# Reshaping a minibinder for ribosomal protein uL18

Our target is uL18, a protein of the large ribosomal subunit of Lactobacillus acidophilus. The site we are looking at is a face of beta strands, together with the loops and helices around it.

Here is the target: MISKPDKNKLRLKRHRRIRGKISGTAERPRLSIFRSNKNIYAQLIDDVAGVTLASASTLDENVSDATKLEQAAAVGKAIAEAAKAKNISTVVFDRSGYLYHGRIQALADAARENGLDF

And here is our starting minibinder, 65 residues long: DEEDDENDLLFHKAFKEINEYLMNGKKSEAIAAASRYLNILEAKGLTDSDRYAHMMEQLERVRAQ

Co-folded model of the target and the binder:
């Protein structure tokens, strides 16, 4: 019997993320994503100043009745609206090693639909 | 499951606290909050988790500046 997944695979992914650093600025912050089984989290980060410019998550959006894809879209809309409030229109997208589909894609598509360029 | 929900709530609290500090330029406080969260996960034996890795990277980036 073969285990799928295993912890070494997850560690290798973390090593790749560390090596492939994407960096945000005040003018073009880094859109950083974390996805758990039930929730998704987004931040806009200025890595030069070492500050967070905006954040959003499914737990903040009161979307418990929505599908996971609709919840991810709500987070994408929320982070884009927060960016507009700070006059930010362009970001660099940091997938954090996630594949571009499912909830990650739903978040990104909603962010673009709501004015973020990336 | 209920343990995963508890871990998400714990992460959420840390996420909000750290981001509030970083939004206000309080790097030392954000580092301390991240360290407290990481210590809790260490005590729970969750150092192999994606939550641990994400928070460790955030801490490393804040320190490296």
């Amino acid at each position: 019997m073969i285990s799928k997944p295993d912890k070494n695979k997850l560690r290798l992914k973390r090593h790749r993320r560390i090596r492939g650093k994407i960096s945000g600025t005040a003018e073009r912050p880094r859109l950083s994503i974390f996805r758990s089984n039930k929730n998704i989290y987004a931040q806009l980060i200025d890595d030069v100043a070492g500050v967070t410019l905006a954040s959003a998550s499914t737990l903040d959006e009161n979307v418990s009745d929505a599908t996971k894809l609709e919840q991810a879209a709500a987070v994408g809309k929320a982070i884009a609206e927060a960016a507009k409030a700070k006059n930010i229109s362009t970001v660099v997208f940091d997938r954090s090693g996630y594949l571009y589909h499912g909830r990650i894609q739903a978040l990104a598509d909603a962010a673009r639909e709501n004015g973020l360029d990336f | 499951d209920e343990e995963d929900d508890e871990n998400d709530l714990l992460f959420h609290k840390a996420f909000k606290e750290i981001n509030e500090y970083l939004m206000n330029g309080k790097k030392s406080e954000a580092i301390a909050a991240a360290s407290r969260y990481l210590n809790i996960l260490e005590a729970k034996g969750l150092t192999d988790s994606d939550r641990y890795a994400h928070m460790m990277e955030q801490l490393e980036r804040v320190r490296a500046q």

Every structure and binding outcome here is a computed prediction, with nothing measured at the bench. A script picks the changes, and each mutant is compared with the best design so far, which we call the parent sequence.

## 1. D5W and S49D

We begin in the binder's first helix, where Asp5 forms a salt bridge with target Lys38. Binder Ser49, in a loop, has no lasting partner.

This mutant is a far poorer predicted binder, and we keep the parent sequence. The calculation cannot place it reliably, so we have no new contacts to read. Losing the charge pair may matter, but we cannot separate the two changes.

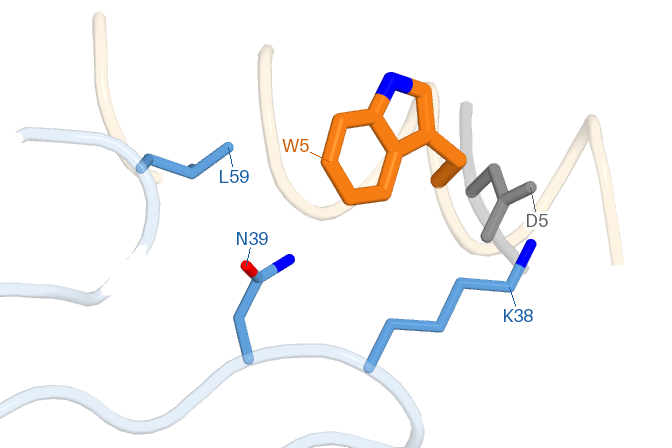
D5W beside target Lys38, Asn39 and Leu59, with the old side chain gray, the new one orange and target residues blue. Here and below, any dashes link polar atoms that lie close in one sampled model; the text follows the consensus of the predictions, so the two can differ.

## 2. K16L

Further along that helix, Lys16 pairs its positive charge with target Asp60.

The calculation disfavors leucine here, so lysine stays. Leucine only grazes Asp60, and the likely cost is a salt bridge given up for very little packing.

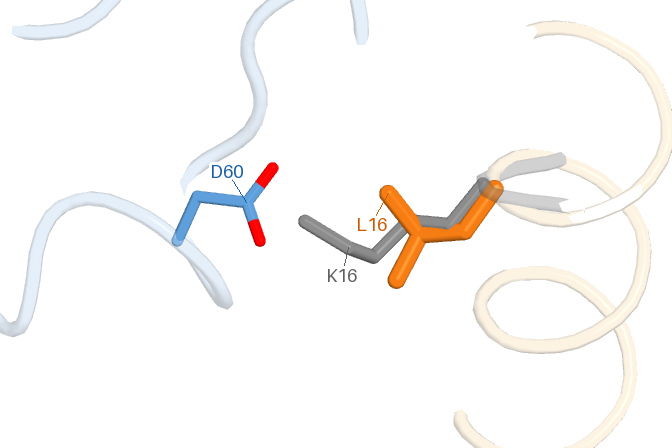
K16L next to target Asp60.

## 3. F15S

Next door, binder Phe15 rests against target Tyr41, Gln43 and Ser55 on the strands.

With serine we get a poorer predicted binder, and we set it aside. Serine hydrogen-bonds to Gln43, but the binder shifts and its Phe11 loses touch with Tyr41. A small polar group apparently cannot replace a broad ring.

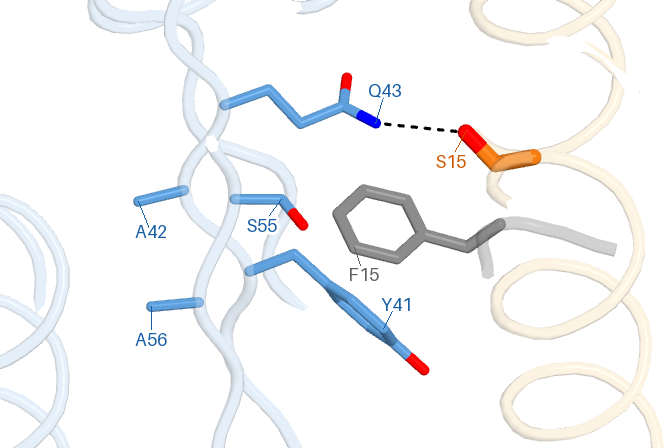
F15S facing target Tyr41, Gln43 and Ser55.

## 4. M23Q, D48G and R61W

The binder's first-helix Met23 touches target Thr52, and its loop residue Asp48 skims target Leu10. Its third-helix Arg61 bonds to the target's Asp47 and Ile22 backbone, but lies against the target's similarly charged Arg30.

The prediction is essentially unchanged, and the parent sequence stands. Gln23 still touches Thr52, the Gly48 backbone bonds to target Asn8, and Trp61 meets target Ile45, Gly50 and Val51 while hydrogen-bonding to Asp47. The binder shifts and its Leu22 loses packing, so gains and losses may cancel.

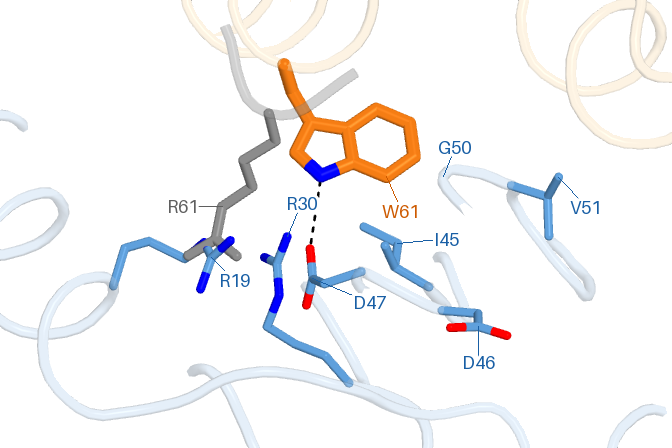
R61W among target Arg30, Ile45, Asp47, Gly50 and Val51.

## 5. A53E

Ala53, in the binder's third helix, only just reaches target Arg17.

Glutamate is neither favored nor disfavored, and we do not keep it. It lies along target Lys13 and Arg17 without forming a salt bridge, which may be why the complementary charge adds so little.

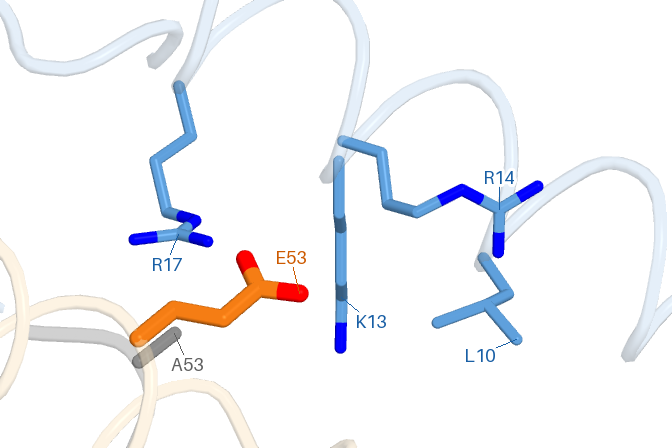
A53E near target Lys13 and Arg17.

## 6. D8E, F15W and H54F

In the binder's first helix, Asp8 hydrogen-bonds to target Ser36 and Asn39, and Phe15 covers target Tyr41, Gln43 and Ser55. In its third, His54 leans on target Phe34.

This is a better predicted binder, and it becomes the parent sequence. The binder settles differently, with the longer Glu8 adding a hydrogen bond to Tyr41, Trp15 spreading onto target Ala56 and Ser57, and Phe54 staying on Phe34. Fuller coverage of the strands plausibly helps, though no single change can claim the credit.

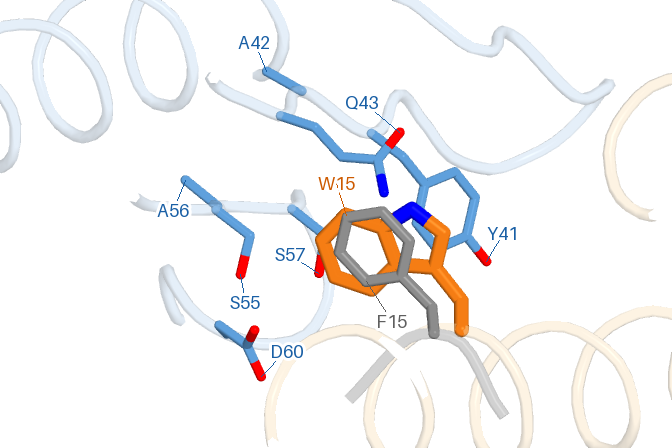
F15W over target Tyr41, Gln43, Ser55, Ala56 and Ser57.

## 7. N19D and R61W

Asn19, in the binder's first helix, hydrogen-bonds to target Gln43 and Thr52 and touches Ser55. Binder Arg61 still contacts target Arg30 and Asp47.

The calculation finds little difference, so neither change is carried forward. Asp19 hydrogen-bonds to all three of those neighbors, and Trp61 again finds target Ile45, Gly50 and Val51. Packing lost at binder His12, Trp15 and Leu22 may offset this.

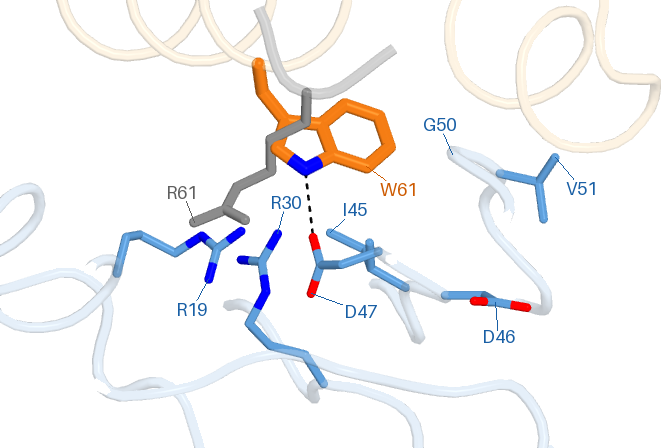
R61W with target Arg30, Ile45, Asp47, Gly50 and Val51.

## 8. Q58R

From the binder's third helix, Gln58 makes a hydrogen bond to target Gln43.

Arginine is favored by the calculation and joins the parent sequence. It lies against target Ile45 and bonds to target Thr52, while Gln43 now bonds to binder Trp15. Arginine probably suits this spot because it offers both a long hydrocarbon stem and a hydrogen-bonding tip.

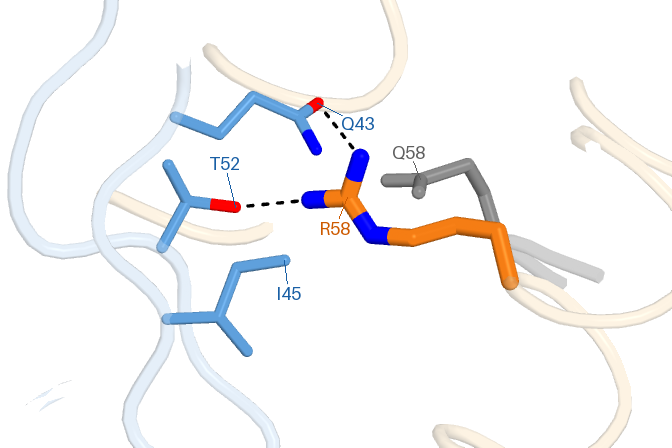
Q58R beside target Gln43, Ile45 and Thr52.

## 9. H12Y, R51H and R61W

The binder's first-helix His12 touches target Tyr41 and Leu59 and bonds to Asp60. In its third helix, Arg51 rests on target Phe34, while Arg61 bonds to target Asp47 and Ile22 but crowds the positive Lys21 and Arg30.

We get a slightly better predicted binder and carry all three changes forward. In a shifted pose, Tyr12 adds packing against Asp60, His51 keeps Phe34, and Trp61 covers target Ile45, Gly50 and Val51. Relief of charge repulsion may contribute, but the earlier mutants containing R61W made no headway, so its companions or context probably matter.

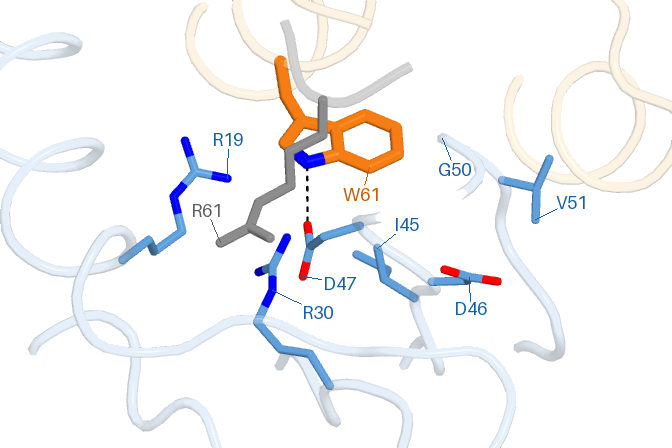
R61W amid target Arg30, Ile45, Asp47, Gly50 and Val51.

## 10. D4E and N19D

Both changes fall in the binder's first helix. Asp4 brushes target Lys38, and Asn19 now sits against target Gln43, Thr52 and Ser55 without hydrogen bonds.

The calculation favors this pair, giving us a new parent sequence. Glu4 lies against Lys38 and bonds to target Asn37, while Asp19 bonds to Gln43 and Thr52. Longer reach, restored hydrogen bonds or both could be responsible.

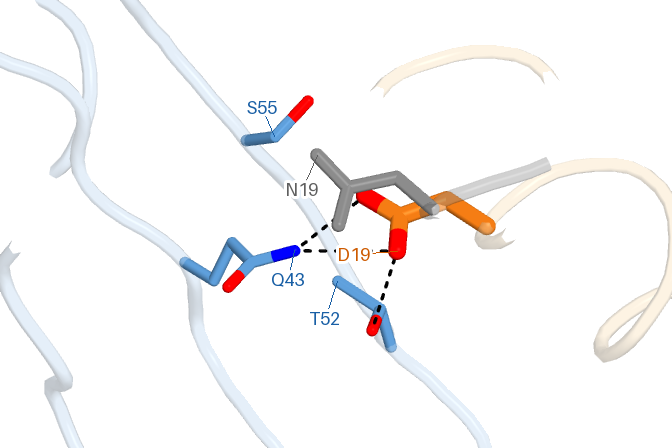
N19D facing target Gln43, Thr52 and Ser55.

## 11. Y12N, L22K and D48Y

On the binder's first helix, Tyr12 contacts target Tyr41, Leu59 and Asp60, and Leu22 touches target Val51. Its loop residue Asp48 sits near the like charge of target Asp6 and bonds through its backbone to target Asn8.

Predicted binding is far poorer, and the mutant is dropped. No trustworthy arrangement emerges, so contacts cannot tell us why. My guess is that polar replacements remove useful nonpolar packing at positions 12 and 22.

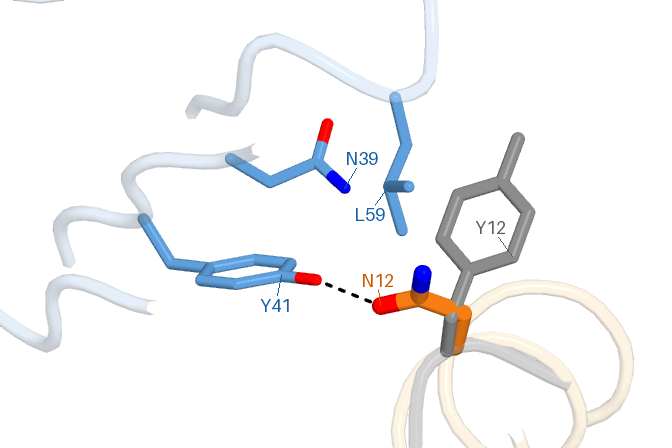
Y12N near target Asn39, Tyr41 and Leu59, with the old binder laid onto the new pose.

## 12. K16L

In the current parent sequence, first-helix Lys16 makes only glancing contact with target Ser55.

Leucine is slightly favored, and we keep it. It has no steady target partner, and binder Tyr12 loses its hydrogen bond to target Asp60, so the contacts do not explain the gain. Notice, though, that the salt bridge at stake in mutant 2 is already gone, which probably makes lysine easier to replace.

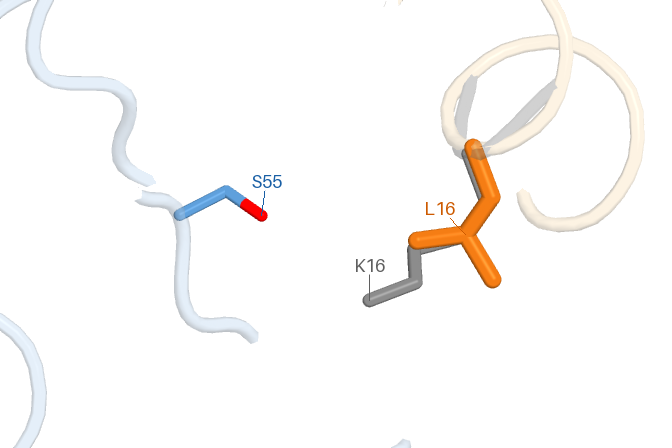
K16L near target Ser55.

## 13. F11V, D50Y and H51Y

All three binder residues touch target Phe34. First-helix Phe11 also meets target Tyr41. In the third helix, Asp50 pairs with target Lys7 and bonds to Asn8, and His51 touches target Ser36.

The calculation strongly disfavors this mutant, leaving the parent sequence in place. Val11 loses Tyr41, while Tyr50 and Tyr51 bond to the target backbone at Arg35 and Asn37, respectively. The binder shifts, loosening contacts along its first helix. A missing ring, a lost salt bridge and added bulk are all plausible causes.

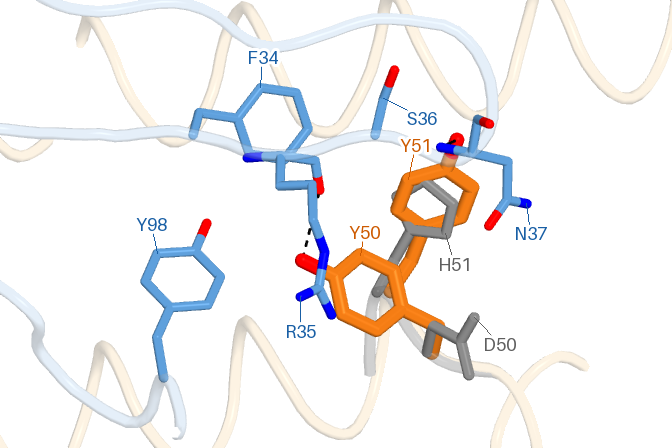
D50Y and H51Y by target Phe34, Arg35, Ser36 and Asn37, with the old binder laid onto the new pose.

## 14. H51K, R58E and W61R

Along the binder's third helix, His51 touches target Phe34 and Ser36, and Arg58 bonds to target Thr52. Trp61 covers target Ile45 and Gly50 and bonds to Asp47.

The result is a much poorer predicted binder, which we discard. Lys51 retains only Phe34, Glu58 hardly reaches the target, and Arg61 touches Ile45 but approaches the positive target Arg30. Lost hydrogen bonds and renewed repulsion may well act together.

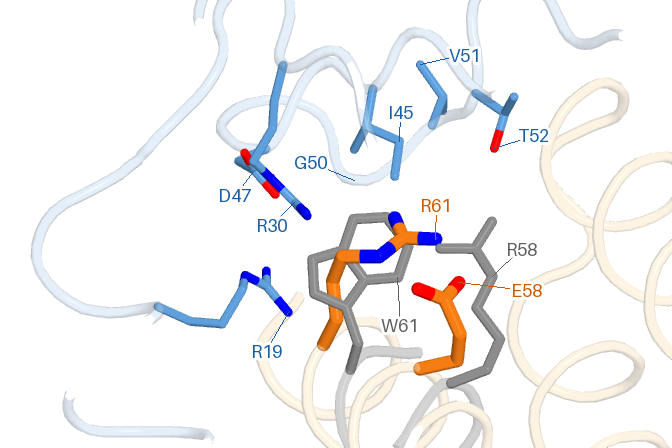
W61R and R58E among target Arg30, Ile45, Asp47 and Thr52.

## What the target asks of a binder

Our best design is mutant 12, a far better predicted binder than the start, with a confidently modelled interface. It carries D4E, D8E, H12Y, F15W, K16L, N19D, R51H, H54F, Q58R and R61W.

Here is its sequence: DEEEDENELLFYKAWLEIDEYLMNGKKSEAIAAASRYLNILEAKGLTDSDHYAFMMERLEWVRAQ

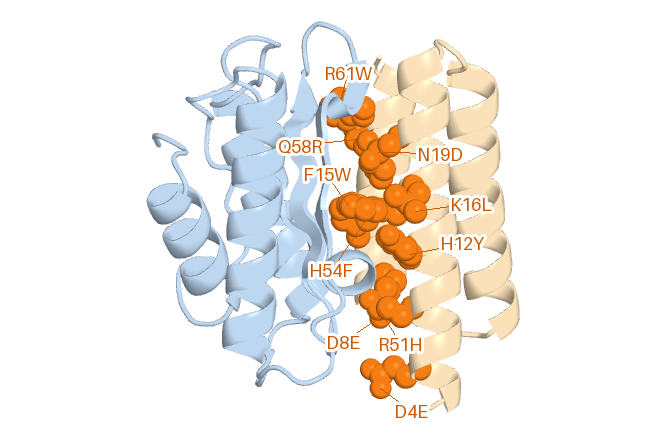
The whole final complex, with the target pale blue, the binder pale orange and side chains that differ from the start as orange spheres.

So what should you take away? The predictions favor aromatic side chains at binder positions 11, 12, 15 and 54, covering the target surface around Phe34 and Tyr41. They favor acids at binder positions 4, 5 and 8, facing the target loop that holds Lys38, at 19, facing target Gln43 and Thr52, and at 50, facing target Lys7. Near target Ile45 and Val51, they favor arginine at binder position 58, accompanied by leucine at 22 and tryptophan at 61.

Of these positions, only 15 and 58 are tested alone, so the rest are less certain. The predictions argue against shrinking the central rings, breaking existing salt bridges and, more tentatively, placing positive charge beside target Arg30. And as binder position 16 shows, what they favor depends on the parent sequence in which a change is made.